The site on this ASCH domain protein poses a mixed chemical problem. Its strands carry charged side chains of both signs beside small aliphatic patches, so a binder must cover nonpolar surface while replacing the water it strips from polar groups.

Target sequence: MAMRHELKTVNPWFTDIIEGRRDFDVRKNDRGYSVGDLLVLREWTGSNYTARKVEKVVKYILRGEDFSEGVKPGYVVLGF

Starting antibody Fv: VH: QVQLQQSGAELVKPGASVKLSCKASGYTSTDPFSYWVKQRPGQGLEWIGEIDTDSDQPNFNEKFKSKATLTVDKSSSTAYMQLSSLTSEDSAVYYCTRGVPFAYWGQGTLVTVSA VL: DIQMTQSPASLSVSVGETVTITCRASENDNFIRAWYQQKQGKSPQLLVYAADILQDGVPSRFSGSGSGTQYSLKINSLQSEDFGSYYCQHSFWLPETFGGGTKLEIK

Co-folded model of the target and the binder:
Amino acid sequence: MAMRHELKTVNPWFTDIIEGRRDFDVRKNDRGYSVGDLLVLREWTGSNYTARKVEKVVKYILRGEDFSEGVKPGYVVLGF
Amino acid sequence: QVQLQQSGAELVKPGASVKLSCKASGYTSTDPFSYWVKQRPGQGLEWIGEIDTDSDQPNFNEKFKSKATLTVDKSSSTAYMQLSSLTSEDSAVYYCTRGVPFAYWGQGTLVTVSA
Amino acid sequence: DIQMTQSPASLSVSVGETVTITCRASENDNFIRAWYQQKQGKSPQLLVYAADILQDGVPSRFSGSGSGTQYSLKINSLQSEDFGSYYCQHSFWLPETFGGGTKLEIK
Repeated sequence: MAMRHELKTVNPWFTDIIEGRRDFDVRKNDRGYSVGDLLVLREWTGSNYTARKVEKVVKYILRGEDFSEGVKPGYVVLGF
Repeated sequence: QVQLQQSGAELVKPGASVKLSCKASGYTSTDPFSYWVKQRPGQGLEWIGEIDTDSDQPNFNEKFKSKATLTVDKSSSTAYMQLSSLTSEDSAVYYCTRGVPFAYWGQGTLVTVSA
Repeated sequence: DIQMTQSPASLSVSVGETVTITCRASENDNFIRAWYQQKQGKSPQLLVYAADILQDGVPSRFSGSGSGTQYSLKINSLQSEDFGSYYCQHSFWLPETFGGGTKLEIK
């Protein structure tokens, strides 16, 4: 079963994602992401959720452990 | 296994208020919002609003903003919806849901407003 | 608000037939798209999310497709347990919106 992950996403990254300029997200690997997982990205002001949210399916994962020169170990780049 | 257990059916008079409850068990907070949906007999689904169970901040469908009040009791994992100034248009089944999209649904609470 | 147009409103078909239900949104947003099944007297149940991903436990005869303003639910080789009402959902801004529903009846 694909996992569902709710993620706080701040601007300008949230806006870049919904407008199609940003097809990835970089974050700490605190949840064990897998290809096929659903990301529910909720726009976050730093204090509150707004009304905006979007779903993205993880297509690709670059793990910091596999490319430590470019991505800090313990972090992932989630492509969608 | 996630369960949303809603309070029992209500028979109420016009002008009264009713408070519905929805207790969650087995839900591990992948989405902190609790949602409410209305369905009148033989009709479709209508979103009423949502409440962030962490901050207690609600958002409403404008149609229901003056009709519904949403609260949450974090210690009991129970969300509440109060419907005020009831009319026959408020006779419906009311569902609580959790998840995005709505993955988990309560069994529904029938509210009947009868003179 | 996003307007959802779901068609057909009702459909009378026989077991074993293939059914397609469509949903059109008033705006071309690719955010949250889901399909729900509601059997008579029961709560709705999620069938499809992210336009084309089946919820766990949903038979493979169900499939979702589409992008942009139009998406569809297809039921291949309809079974007797598939009769009931079907609703699409499109969500991005408040309010959340549902299609008007499709009642699927035995011919």

All structures and outcomes here come from computation rather than measurement. Numbering is sequential along each chain. Binder residues are labelled heavy or light, and unlabelled residues belong to the target. Each variant is built on and compared with the reference, the best design so far.

## Variant 1

After light R33N + light Y49R, the binder is predicted to hold the target more loosely than the starting design, which remains the reference. There, light Y49 rests against target R4 and L38, while light R33 grazes E55. The variant cannot be placed reliably, so its contacts are unknown, though an arginine beside target R4 plausibly brings repulsion.

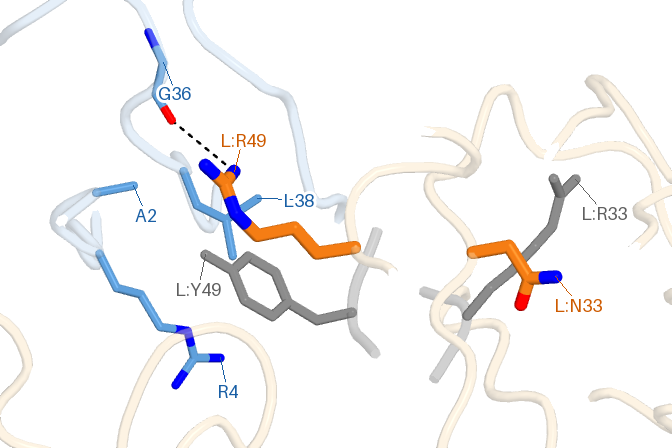
Light Y49R + light R33N near target R4 and L38, with old side chains gray, new ones orange and target residues blue. These views use one predicted model apiece and draw its polar contacts as dashes; the discussion ignores those that don't recur across predictions.

## Variant 2

With heavy S29D + light W93I in place, predicted binding rises sharply, and this becomes the reference. Heavy S29 has no stable contact, whereas the aspartate lies against target M3 and R4. Neighboring heavy T30 gains a main-chain hydrogen bond with R4, a hydrogen bond to H5 and contact with R31. Light I93 keeps the tryptophan's contact with R52 and adds A51.

Closer pairing of CDR-H1 with the target strand may outweigh the losses, which include the salt bridge from heavy D31 to R42, but neither mutation is tested alone.

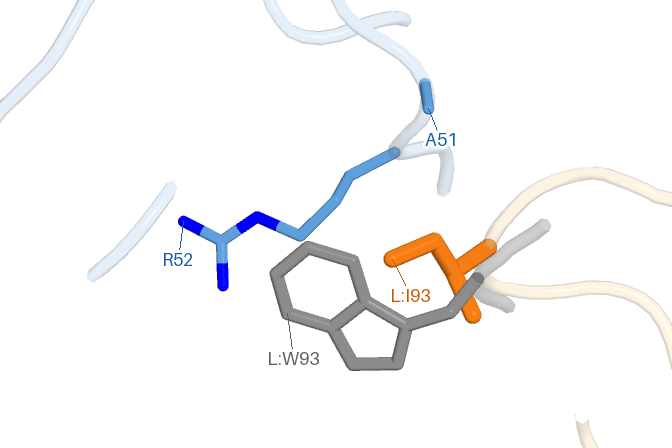
Light W93I beside target A51 and R52.

## Variant 3

The heavy V100Y + heavy A103E change is neutral for predicted binding and is not retained. The tyrosine keeps the valine's backbone hydrogen bond to target R4, while its packing shifts from R4 to K53. The glutamate adds a salt bridge to R4, which alanine only touches. The cost of desolvating these charges may cancel their attraction.

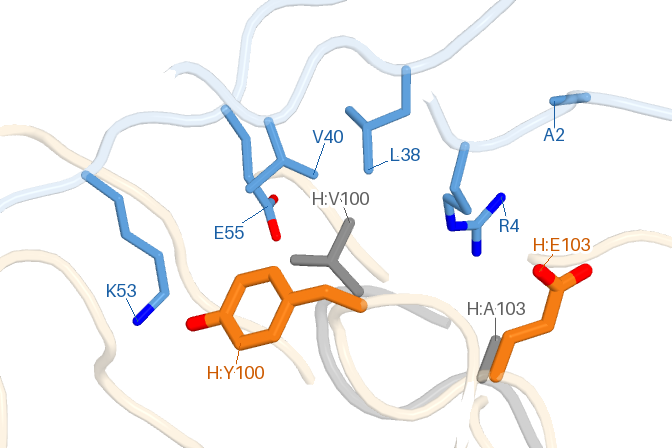
Heavy V100Y + heavy A103E with target R4, V40, K53 and E55.

## Variant 4

Against the target, heavy Y104F + light F31Y is predicted to perform far worse than the reference, which stands. Light F31 contacts target I18 and V54, but tyrosine loses both, perhaps because its hydroxyl suits this nonpolar patch poorly. Heavy position 104 gives up a marginal contact with R4, and heavy T30 loses its bonds to R4 and H5.

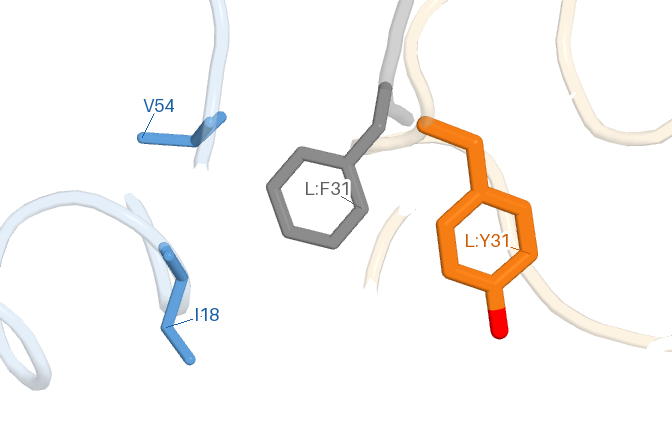
Light F31Y with target I18 and V54.

## Variant 5

For heavy V100S + light I53Y, the computed verdict is favorable, and both mutations enter the reference. Serine preserves the backbone bond to target R4 and the contact with V40, and it hydrogen-bonds to E55, a carboxylate that valine merely leans against. Light position 53 contacts V57 before and after. Heavy D29 and heavy T30 also gain bonds to the target backbone, but these appear in neutral variant 3 too, so they are unlikely to be the whole explanation.

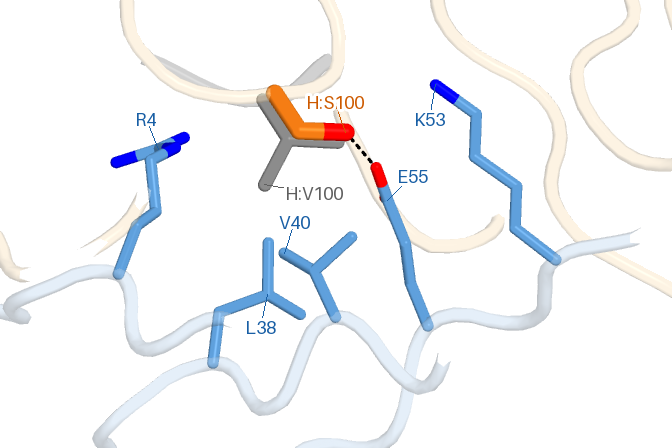
Heavy V100S among target R4, V40, K53 and E55.

## Variant 6

On evaluation, heavy D31E + heavy G99V appears to hurt predicted binding severely and is discarded. Heavy D31 pairs its backbone with target R4, whereas the longer glutamate brings its charge close to E6. Valine makes fuller contact with R4 than glycine does, but heavy D29 loses M3 and R4. Repulsion, crowding or both may displace CDR-H1.

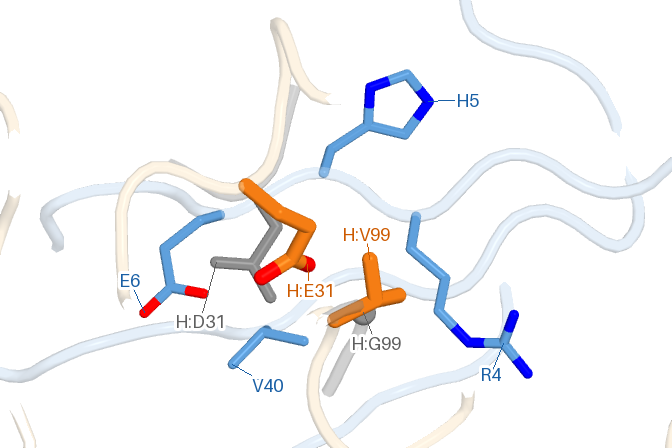
Heavy D31E + heavy G99V near target R4, H5 and E6.

## Variant 7

After heavy E50Q + light Q55W, the modelled grip is much looser, and the reference is unchanged. Neutralizing heavy E50 removes its salt bridge with target R42. Light W55 still touches R4 but lacks the glutamine's hydrogen bond, and CDR-H1 loses bonds to the R4 backbone. Both arginines thus lose polar partners, a likely source of the penalty.

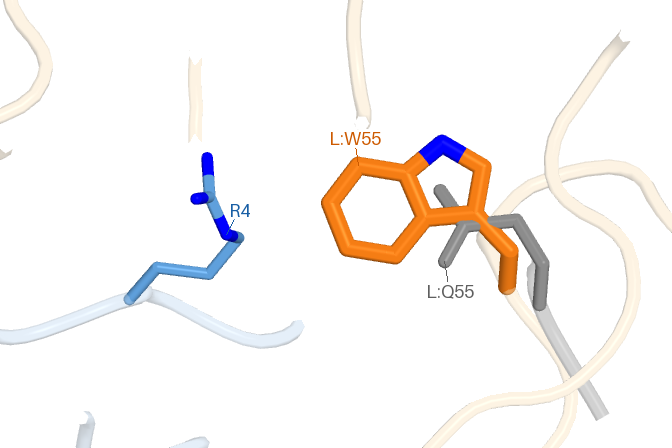
Light Q55W beside target R4.

## Variant 8

With heavy D31E + light I32V in place, predicted binding falls, so the pair is set aside. Heavy E31 touches target R4 without the aspartate's backbone pairing, and heavy D29 again loses M3 and R4. Light V32 lacks the isoleucine's contacts with V54 and E55. The resemblance to variant 6 casts suspicion on heavy D31E.

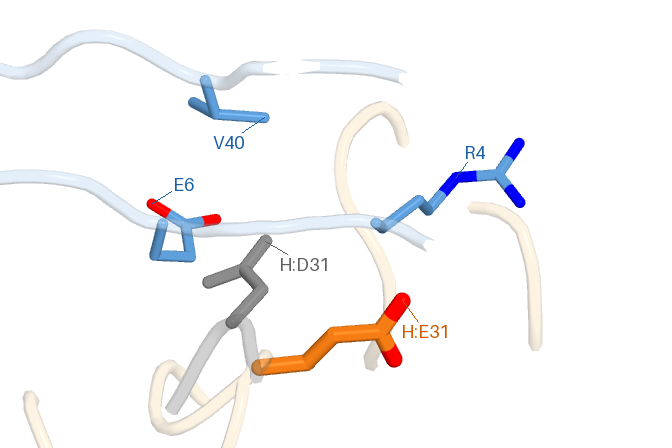
Heavy D31E with target R4, E6 and V40.

## Variant 9

The light N30Y + light I32V change helps predicted binding and is carried forward. Light N30 has no lasting contact, but tyrosine reaches target I18, plausibly covering nonpolar surface with its ring. This time light V32 retains V54 and E55, so the shorter side chain can fit. Elsewhere, heavy S100 gains a hydrogen bond to K53, and light F92 reaches V54.

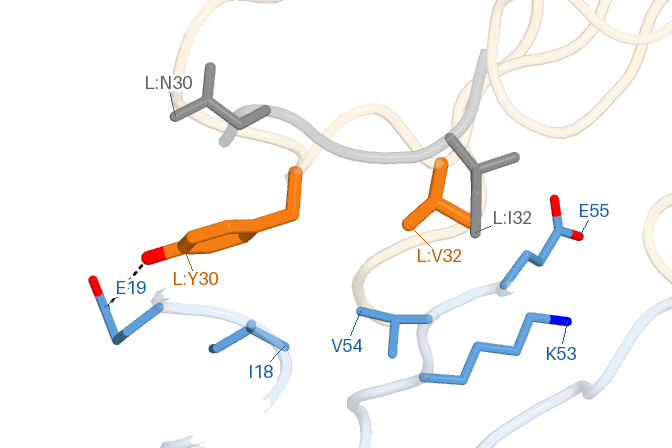
Light N30Y + light I32V near target I18, V54 and E55.

## Variant 10

The light F92I + light E96Q variant is predicted to perform far worse than the reference and is dropped. In the reference, light F92 spans target I18, R52 and V54 and pairs with the K53 backbone, while light E96 forms a salt bridge with K53. No dependable bound structure emerges for the variant. Losing the ring, the charge or both could be responsible.

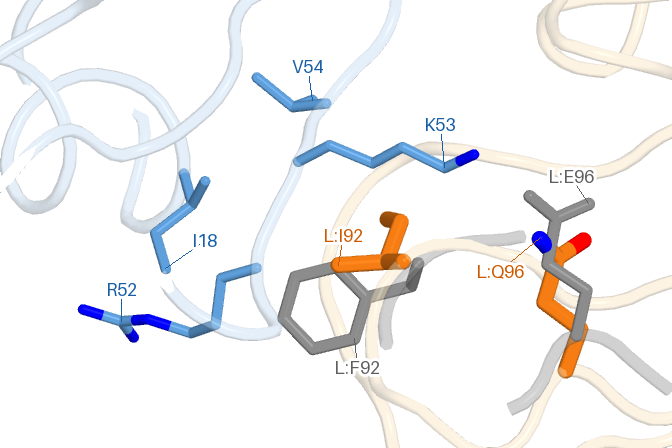
Light F92I + light E96Q with target I18, R52, K53 and V54.

## Variant 11

For heavy D31G + heavy F33W, the computed verdict is strongly unfavorable, and the reference stays. Tryptophan keeps the phenylalanine's contacts with target R42 and Y49 and adds E6. Glycine only brushes R4 and E6, and heavy positions 29 to 31 lose bonds to the R4 backbone. Its flexibility may loosen the loop.

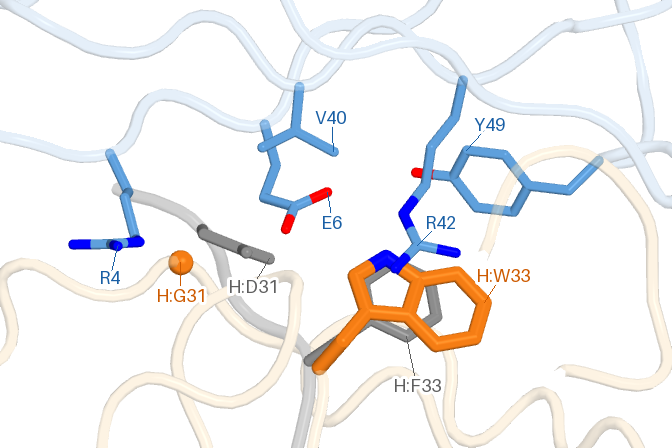
Heavy D31G + heavy F33W near target R4, E6, R42 and Y49.

## Variant 12

Heavy F33W + heavy A103D appears to hurt predicted binding and is not kept. Both sites gain polar contacts: the indole hydrogen-bonds to target E6, and aspartate replaces the alanine's packing against R4 with a salt bridge. However, heavy D29 loses M3 and R4, possibly because the two aspartates compete for one arginine.

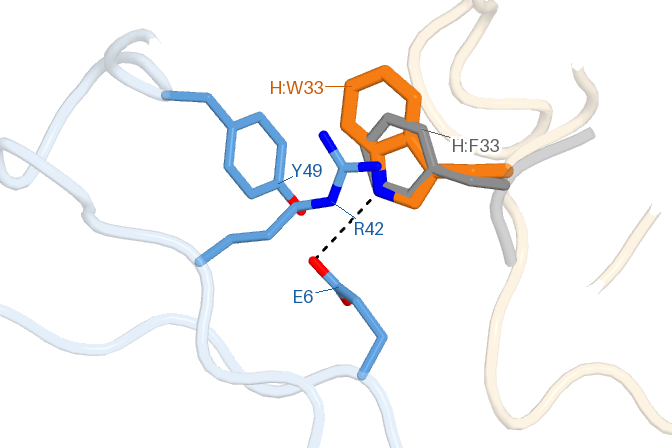
Heavy F33W beside target E6, R42 and Y49.

## Variant 13

After heavy F33W + light D29I, the binder is expected to hold on about as tightly as the reference, which is retained. Tryptophan again adds a hydrogen bond to target E6, while neither residue at light position 29 engages the target steadily. Heavy W33 therefore seems tolerated, pointing to its partner mutations as the likelier liabilities in variants 11 and 12.

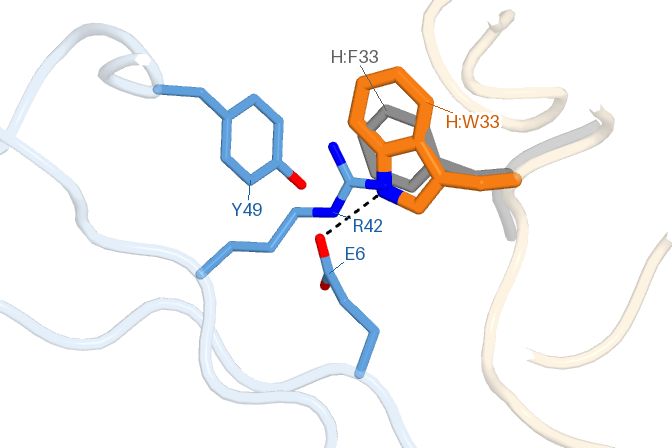
Heavy F33W with target E6, R42 and Y49.

## Variant 14

With heavy D29R + light Y53K in place, predicted binding falls, and neither mutation is adopted. Arginine forfeits the aspartate's contacts with target M3 and R4, consistent with repulsion by R4. Heavy T30 and heavy D31 also lose their main-chain pairing with R4. Light K53 still contacts V57, leaving its contribution unclear.

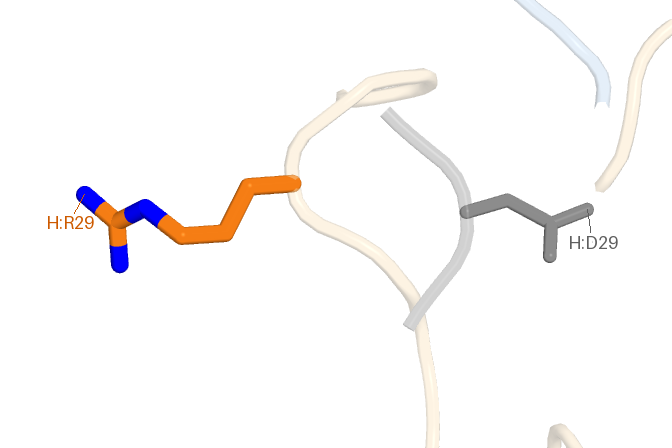
Heavy D29R, with the old binder laid onto the new pose and no target residue close enough to draw.

## Variant 15

The heavy A103G + light Y53L change hurts predicted binding, leaving the reference in place. Without the alanine methyl, heavy position 103 scarcely reaches target R4. Light Q55 loses its hydrogen bond to that arginine, and light D56 loses contact with M1. Leucine, like tyrosine, touches V57. The methyl may help position R4, although the two mutations cannot be separated.

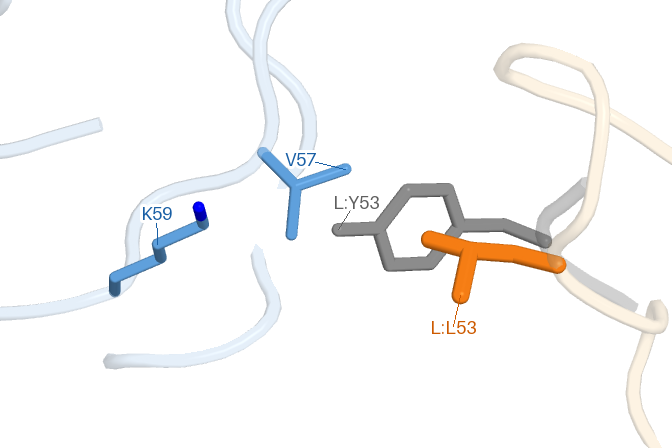
Light Y53L near target V57 and K59.

## The resulting design

The best design is variant 9, predicted to bind far better than the start. It carries heavy S29D + V100S and light N30Y + I32V + I53Y + W93I.

Final sequence: VH: QVQLQQSGAELVKPGASVKLSCKASGYTDTDPFSYWVKQRPGQGLEWIGEIDTDSDQPNFNEKFKSKATLTVDKSSSTAYMQLSSLTSEDSAVYYCTRGSPFAYWGQGTLVTVSA VL: DIQMTQSPASLSVSVGETVTITCRASENDYFVRAWYQQKQGKSPQLLVYAADYLQDGVPSRFSGSGSGTQYSLKINSLQSEDFGSYYCQHSFILPETFGGGTKLEIK

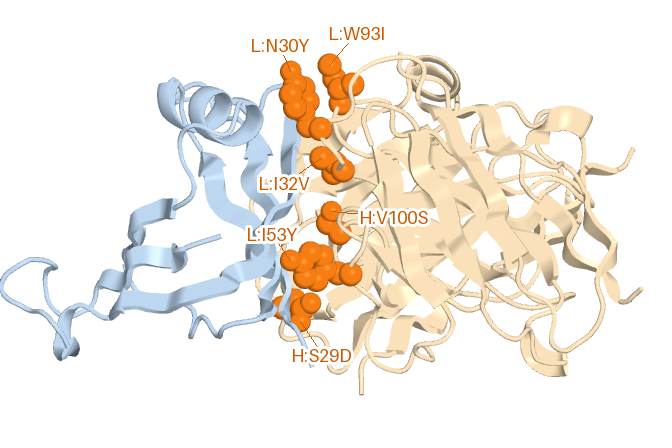
The final complex, with the target pale blue, the binder pale orange and side chains that differ from the start as orange spheres.

Because mutations come in pairs, individual preferences remain inferences. The predictions favor a CDR-H1 that hydrogen-bonds along the target backbone at R4 and E6, using aspartate, threonine and aspartate at heavy positions 29 to 31. They also favor polar partners for the target's charges: heavy E50 for R42, light E96 for K53, light Q55 for R4, and a small hydroxyl at heavy position 100 for K53 and E55. Nonpolar surface is best covered by aromatic rings at light positions 30, 31 and 92 around I18 and V54, and at light position 53 over V57. Aliphatic side chains suit light positions 32 and 93, and alanine suits heavy position 103.

The predictions disfavor arginine at heavy position 29 or light position 49, glutamate or glycine at heavy position 31, a hydroxyl on the light F31 ring, and neutralizing the salt-bridging glutamates. Extra salt bridges or hydrogen bonds bring no assured gain in predicted binding, particularly when CDR-H1 loses its pairing with the target strand.